Editing a nanobody against a filamentous hemagglutinin domain

Target, a filamentous hemagglutinin family N-terminal domain protein from Cyanophyceae: MYFSSLSRTTRAVFIGVVYTVQVAQVNAQILPDNTLGTENSTVVPNQTIRGIRSERIDGGAVRGNNLFHSFQEFNIDEGRGAYFSNPEGIQNILSRVTGENPSNILGVLGVLGNANLF

Starting nanobody: QVQLVESGGGLVQAGGSLRLSCAASRRISIGYAMAWFRQAPGKEREFVAKIFMIGDYTTYGDSVKGRFTISRDNAEYLVYLQMDSLKPEDTAVYYCAAGDAFRDTDRESAVDYWGQGTQVTVSS

Backbone model:
Amino acid sequence: MYFSSLSRTTRAVFIGVVYTVQVAQVNAQILPDNTLGTENSTVVPNQTIRGIRSERIDGGAVRGNNLFHSFQEFNIDEGRGAYFSNPEGIQNILSRVTGENPSNILGVLGVLGNANLF
Amino acid sequence: QVQLVESGGGLVQAGGSLRLSCAASRRISIGYAMAWFRQAPGKEREFVAKIFMIGDYTTYGDSVKGRFTISRDNAEYLVYLQMDSLKPEDTAVYYCAAGDAFRDTDRESAVDYWGQGTQVTVSS
Repeated sequence: MYFSSLSRTTRAVFIGVVYTVQVAQVNAQILPDNTLGTENSTVVPNQTIRGIRSERIDGGAVRGNNLFHSFQEFNIDEGRGAYFSNPEGIQNILSRVTGENPSNILGVLGVLGNANLF
Repeated sequence: QVQLVESGGGLVQAGGSLRLSCAASRRISIGYAMAWFRQAPGKEREFVAKIFMIGDYTTYGDSVKGRFTISRDNAEYLVYLQMDSLKPEDTAVYYCAAGDAFRDTDRESAVDYWGQGTQVTVSS
């Protein structure tokens, strides 16, 4: 399963006032898995990208003009962003979520370049 | 679920050419790779070629590089294997396969769907 199959939902699953685990989940909102071996996805947290506090996603497996990313968890809170780096020559970024939890995309999801994101 | 049906096998003289086709029963997700494997009598099934459903990347087994070409027609749900400069050692049953593009799909253990196979026989 990869990003292009993800449902874009506005479910507000978190009740932030009472849930102390919420701080730990913010730190693990985008969690790479290790299924790509030495080419694993990496996350650079808390970058200001296009005016939005964001995670930058680097790494991944390059295969011709395709870039593959794999995550156990992928969520974006309201007011935050996640941006995939676009290495030179990449036209397609294919991403998947291997964990059991649905992804909640409540913030901005983008690419730092012109590649199609799937 | 997906059904894969190979066609185009047959008997050909050494040095000749043959083109195999693989028809999928429905559109294959871009998260998949398509591949050809082959199995000669008394041998293990071996990887021949792989193509992603998107992009420009293909890979080949060492024994067929430069002689075989994999290609696709996404609109018709077809994958082809063009086999040129055929040798008697290319004699085998050829299988179309589909598996997760994120895995190391040169291995048969990464295959989710197999075709029934088509026989290719190269006479000397």

The site consists of the target's strand residues Arg63, Asn66, Phe68, His69, Ser70, Asn92, Leu94, Ser95, Arg96 and Phe118, and its loop residues Thr35, Leu36, Glu39, Gly64 and Asn65. All structures and binding changes here are computed, not measured. Numbering is sequential along each chain, not by an antibody scheme. Edits are always to the nanobody, and each trial is compared with the working design, the best so far.

Trial 1 changes Phe52 to Tyr and Asp56 to Asn, both in CDR2. Phe52 rests against the target's Arg63 and Phe68, while Asp56 lies against its Asn65 and forms hydrogen bonds involving both backbones. Predicted binding is essentially unchanged, and the working design stays. Both new residues keep the old contacts, suggesting that shape matters more here than the hydroxyl or the charge.

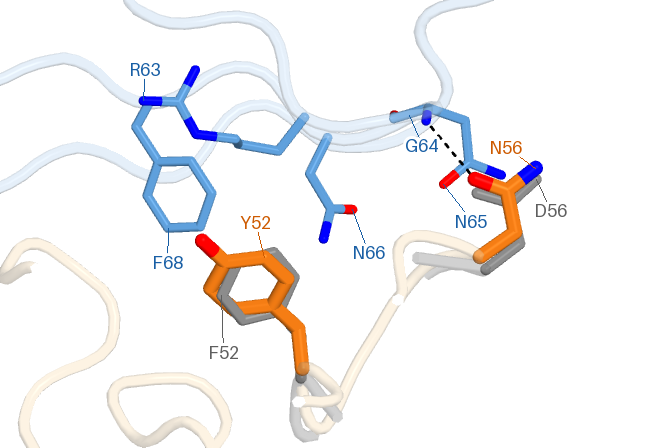
Phe52 to Tyr and Asp56 to Asn near the target's Arg63, Asn65 and Phe68, with old side chains gray, new ones orange and target residues blue. Throughout, dashed lines are the polar contacts of just the one model drawn; only those that persist from model to model count as bonds in the text.

Trial 2 changes Ile30 to Thr in CDR1 and Ala101 to Gly in CDR3. Ile30 meets the target's Leu94 and Phe118, and Ala101 its Phe68. The pair gives a predicted loss and is dropped. Both replacements only graze those partners, so trimming nonpolar carbon probably leaves this hydrophobic surface less well covered.

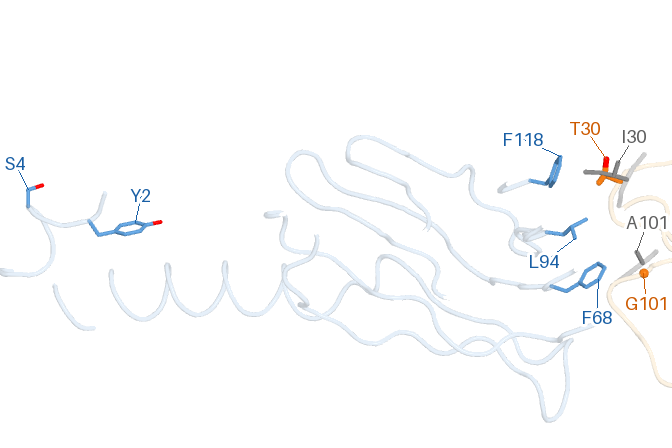
Ile30 to Thr and Ala101 to Gly beside the target's Phe68, Leu94 and Phe118.

Trial 3 changes Asp56 to His and Phe102 to Val. Asp56 bonds to the target's Asn65, and Phe102, in CDR3, lies across its Phe68, Leu94, Ser95 and Arg96. A large predicted loss rules the pair out. His56 makes no lasting contact. Val102 keeps Phe68, touches Leu36 and forms a backbone hydrogen bond to Arg63, but leaves Leu94, Ser95 and Arg96. It seems too small to span the ring's footprint, though either edit could be costly.

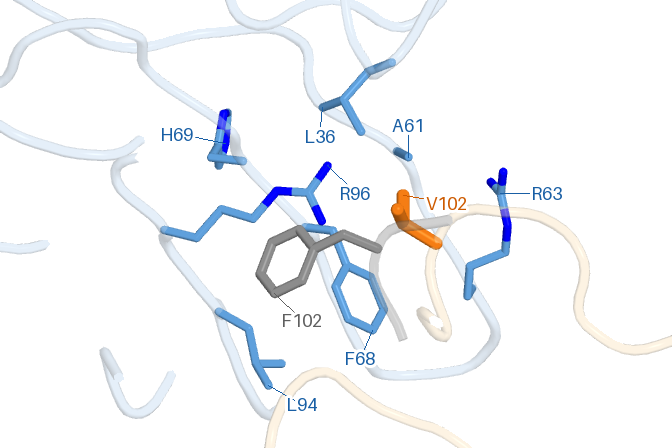
Phe102 to Val among the target's Leu36, Arg63, Phe68, Leu94 and Arg96.

Trial 4 changes Ser29 to Asp and Phe102 to Lys. Ser29, in CDR1, has no regular target partner, whereas Phe102 covers the patch around the target's Phe68 and Leu94. The predicted loss is large, and neither edit is kept. The variant cannot be placed reliably on the target. Lysine would plausibly fit poorly, bringing a positive charge to a nonpolar patch beside the target's Arg96.

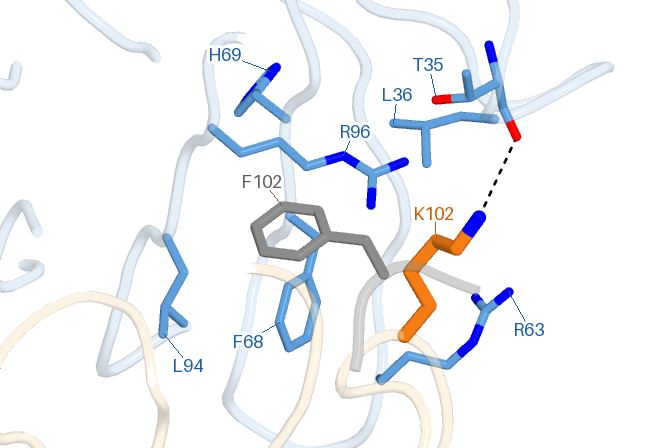
Phe102 to Lys with the target's Phe68, Leu94 and Arg96.

Trial 5 changes Asp56 to Glu and Phe102 to Pro, at the contacts with the target's Asn65 and its Phe68 patch respectively. This brings a predicted loss, so the working design stands. Glu56 only brushes Asn65, as though one extra carbon spoils the bonding geometry. Like valine, Pro102 touches Leu36 and Phe68 and bonds to Arg63 through the backbone, giving up Leu94, Ser95 and Arg96.

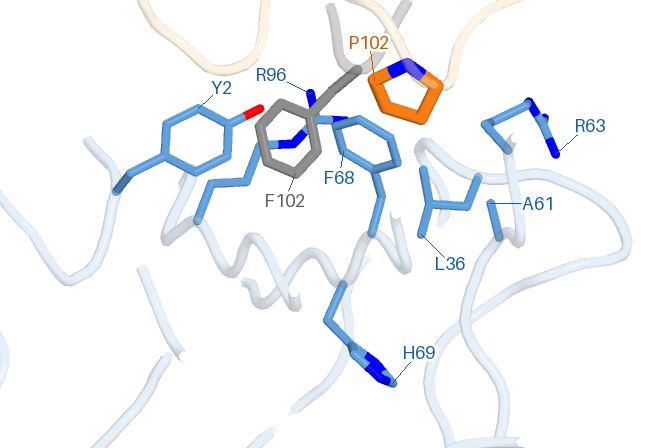
Phe102 to Pro near the target's Leu36, Arg63, Phe68 and Arg96.

Trial 6 changes Ser29 to Thr and Gly55 to Ser. Ser29 has no steady contact, and Gly55, in CDR2, skims the target's Asn65, Asn66 and Asn92. The result is a predicted loss, and both are discarded. Thr29 still has no partner. Ser55 gains hydrogen bonds to Asn65 and Asn66, but the nanobody's Ile54 loses its backbone bond to Asn66. Glycine may allow a loop shape worth more than the added bonds.

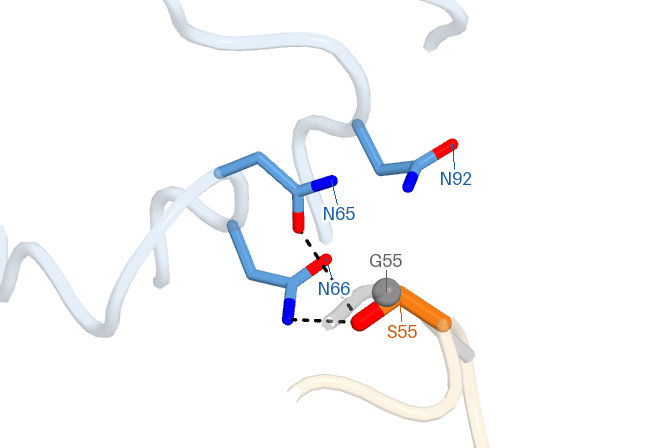
Gly55 to Ser beside the target's Asn65, Asn66 and Asn92.

Trial 7 changes Met53 to Trp in CDR2 and Ala110 to Gly in CDR3. Neither old residue consistently touches the target. Together the edits yield a predicted gain and enter the working design. The new residues have no steady contacts either, so the interface does not explain the result. An effect on loop shape is possible.

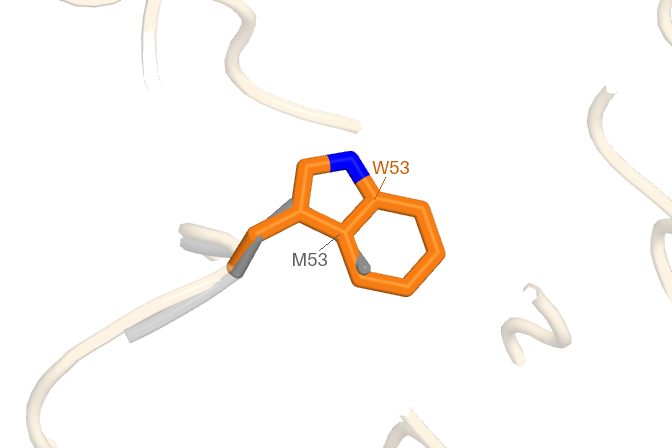
Met53 to Trp, with no target residue close enough to draw.

Trial 8 changes Gly31 to Asn in CDR1 and Asp104 to Asn in CDR3, at positions without a stable target contact. A predicted gain follows, and both are carried forward. Asn31 has no partner, but Asn104 lies against the target's Arg63 and hydrogen bonds to it. Elsewhere, the nanobody's Phe102 loses a contact with Leu36, and its Arg103 comes near the like-charged Arg96. The new bond may outweigh these costs, although the edits are not tested separately.

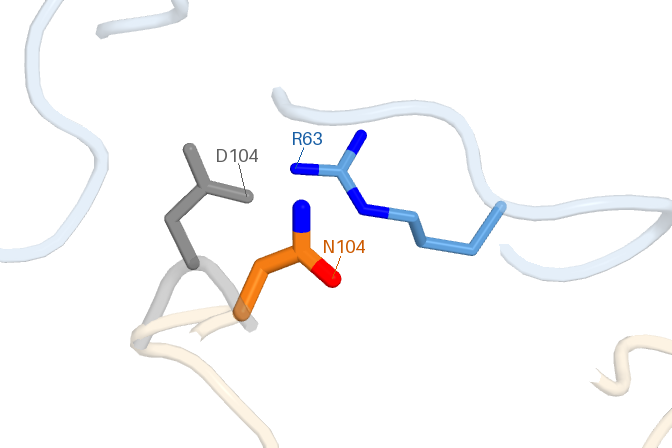
Asp104 to Asn next to the target's Arg63.

Trial 9 changes Tyr57 to Lys, Asp100 to Glu and Phe102 to Tyr. Tyr57, in CDR2, leans on the target's Arg63 and Gly64, and Asp100, in CDR3, forms a salt bridge with its Arg96. Phe102's patch now includes His69. The set is rejected with a large predicted loss. No trustworthy pose emerges. Lys57 might repel Arg63, and the additions at 100 and 102 might crowd a close fit, but the effects cannot be separated.

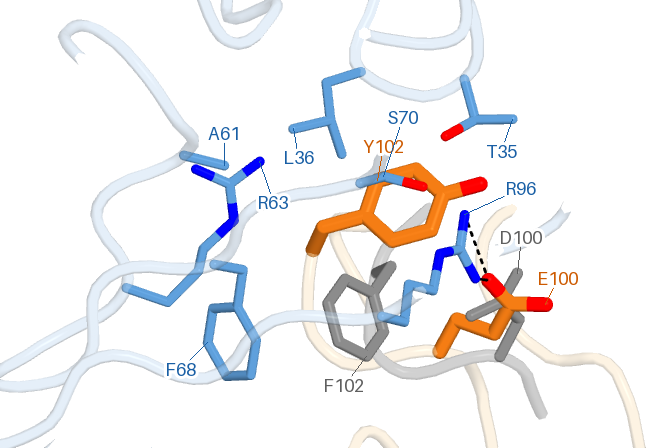
Phe102 to Tyr and Asp100 to Glu near the target's Phe68, Ser70 and Arg96.

Trial 10 changes Ile54 to Gln and Asn104 back to Asp. Ile54, in CDR2, contacts the target's Asn92, Leu94 and Phe118 and bonds through the backbone to Asn66, while Asn104 bonds to Arg63. There is a large predicted loss, and the working design is retained. The binding pose becomes uncertain. Since earlier designs dock with Asp104, the likelier cause is a polar glutamine facing leucine and phenylalanine.

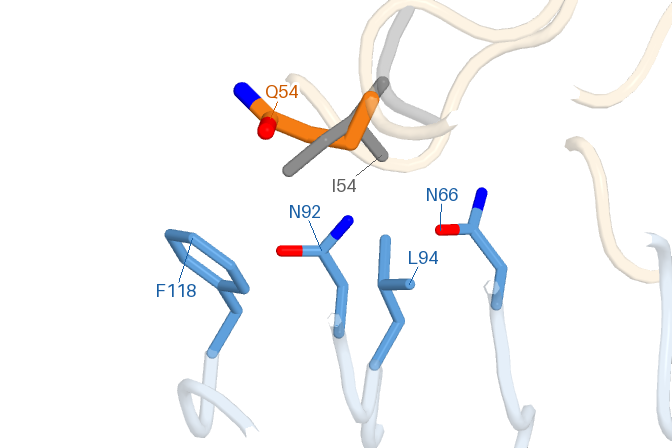
Ile54 to Gln among the target's Asn66, Asn92, Leu94 and Phe118.

Trial 11 changes Gly55 to Ser, Asp100 to Arg and Ala101 to Leu. The old residues respectively skim the target's Asn65, Asn66 and Asn92, pair with Arg96, and touch Phe68. These edits produce a large predicted loss and are set aside. There is no dependable pose to inspect. Arg100 would turn attraction to Arg96 into repulsion, leucine may be too bulky, and Ser55 has already featured in a predicted loss.

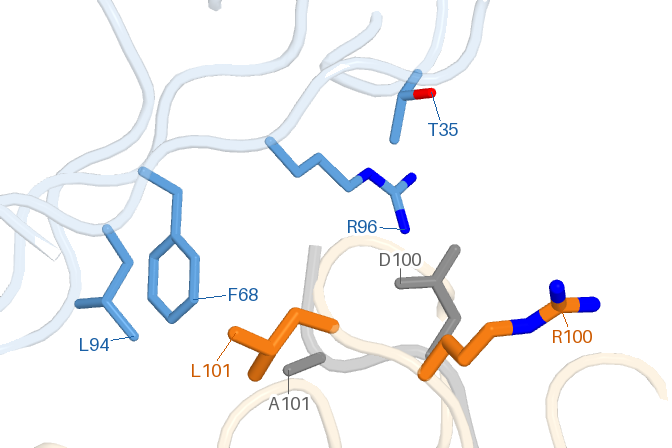
Ala101 to Leu and Asp100 to Arg, laid onto the earlier design's pose, near the target's Phe68 and Arg96.

Trial 12 changes Gly99 to Ala, Asp106 to Asn and Asp112 to Lys, all CDR3 positions with no steady target partner. The outcome is a predicted gain, and all three join the working design. None makes a lasting contact, but the nanobody's Arg103 is no longer close to the target's Arg96. A subtle rearrangement of the loop may ease that repulsion.

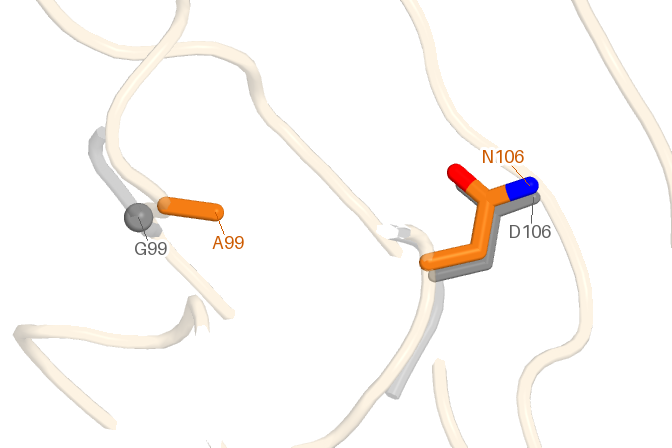
Gly99 to Ala and Asp106 to Asn, with no target residue within drawing range.

Trial 13 changes Tyr32 to Leu, Asp100 to Gly and Phe102 to Tyr. Tyr32, in CDR1, has no regular target contact, Asp100 pairs with the target's Arg96, and Phe102 covers the Phe68 patch. With a large predicted loss, the set goes no further. Its placement on the target is unreliable. Glycine cannot form the salt bridge, which probably contributes. Tyr102 is suspect too, but both of its trials also alter Asp100.

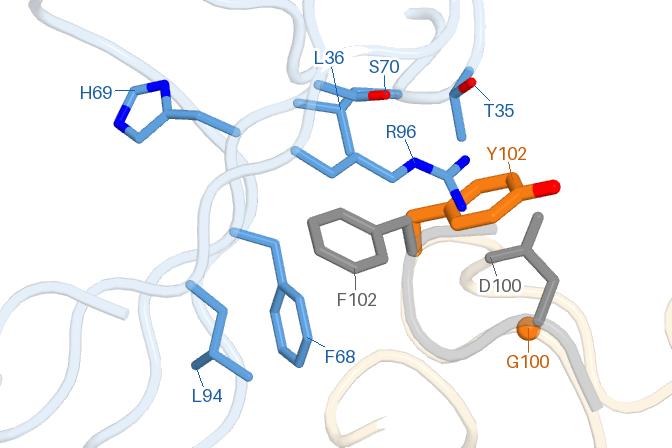
Phe102 to Tyr and Asp100 to Gly, laid onto the earlier design's pose, by the target's Phe68, His69 and Arg96.

Trial 14 changes Ile30 to Val, Asp56 to Gln and Asn104 to His. Ile30 touches the target's Leu94 and Phe118, Asp56 bonds to Asn65, and Asn104 now bonds to Glu39 as well as Arg63. The predicted loss is large, leaving the working design as it is. Val30 keeps Leu94 but misses Phe118. Gln56 stays against Asn65 but loses the bond to that residue's backbone, and His104 keeps Arg63 without Glu39. These small mismatches probably add up.

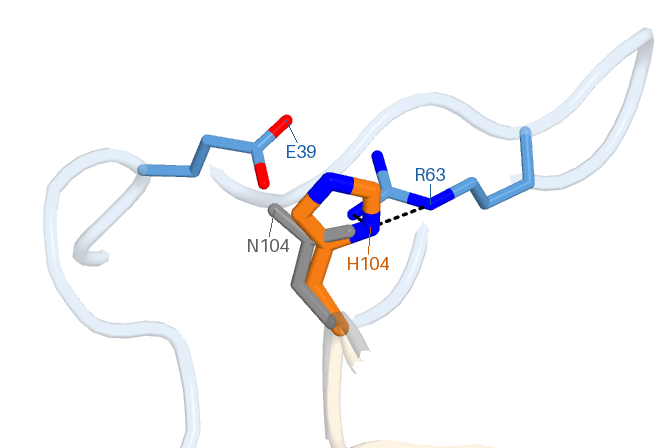
Asn104 to His with the target's Glu39 and Arg63.

Trial 15 changes Phe102 to Ser and Arg103 to Thr. Phe102 spans the target's Phe68, His69, Leu94, Ser95 and Arg96, while Arg103 only grazes Thr35. The pair incurs a large predicted loss and is not adopted. No convincing pose is found, probably because a small polar serine cannot cover the surface that the ring does.

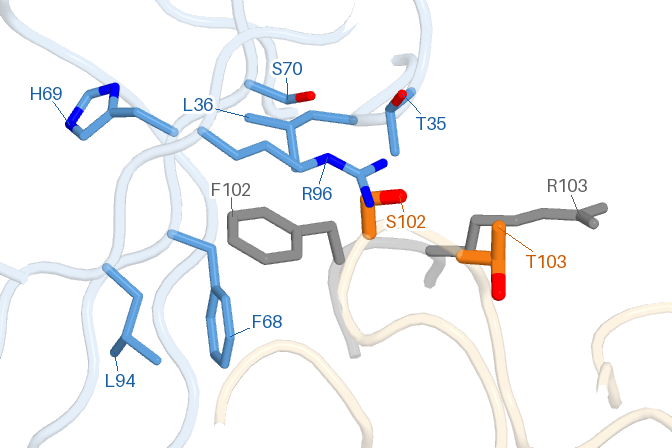
Phe102 to Ser and Arg103 to Thr, laid onto the earlier design's pose, near the target's Thr35, Phe68 and Leu94.

The best design comes from trial 12 and shows a large predicted gain over the start, with a confidently modelled interface. It carries Gly31 to Asn, Met53 to Trp, Gly99 to Ala, Asp104 to Asn, Asp106 to Asn, Ala110 to Gly and Asp112 to Lys.

Final nanobody: QVQLVESGGGLVQAGGSLRLSCAASRRISINYAMAWFRQAPGKEREFVAKIFWIGDYTTYGDSVKGRFTISRDNAEYLVYLQMDSLKPEDTAVYYCAAADAFRNTNRESGVKYWGQGTQVTVSS

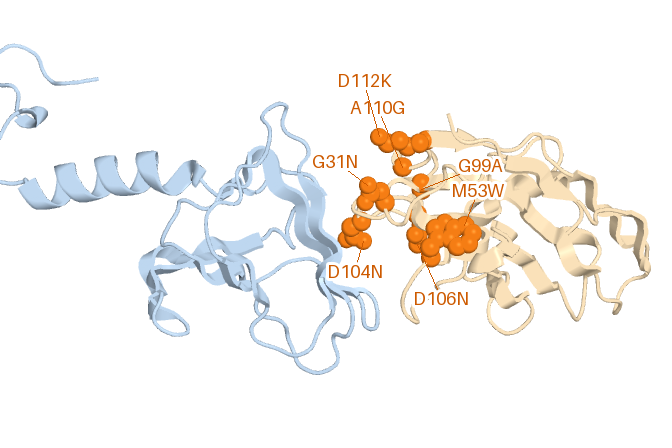
The whole final complex, with the target pale blue, the nanobody pale orange and side chains that differ from the start as orange spheres.

For this target, the predictions favor nonpolar cover of Phe68, Leu94 and Phe118, supplied by the nanobody's Phe102, Ile30, Ile54 and small Ala101. They favor aromatic rings at 52 and 57 against the target's Arg63, with tyrosine apparently tolerated at 52. Around these, the preferred polar partners are short: Asp100 for the target's Arg96, Asp or Asn at 56 for Asn65, and Asn104 for Glu39 and Arg63, with glycine kept at 55.

The changes to avoid appear to be shrinking the hydrophobic residues or making them polar, lengthening residue 56, and placing positive charge against the target's arginines. Because every trial combines edits, these individual preferences remain inferences. All the predicted gains come from keeping the original contact residues and editing positions that had no steady hold on the target.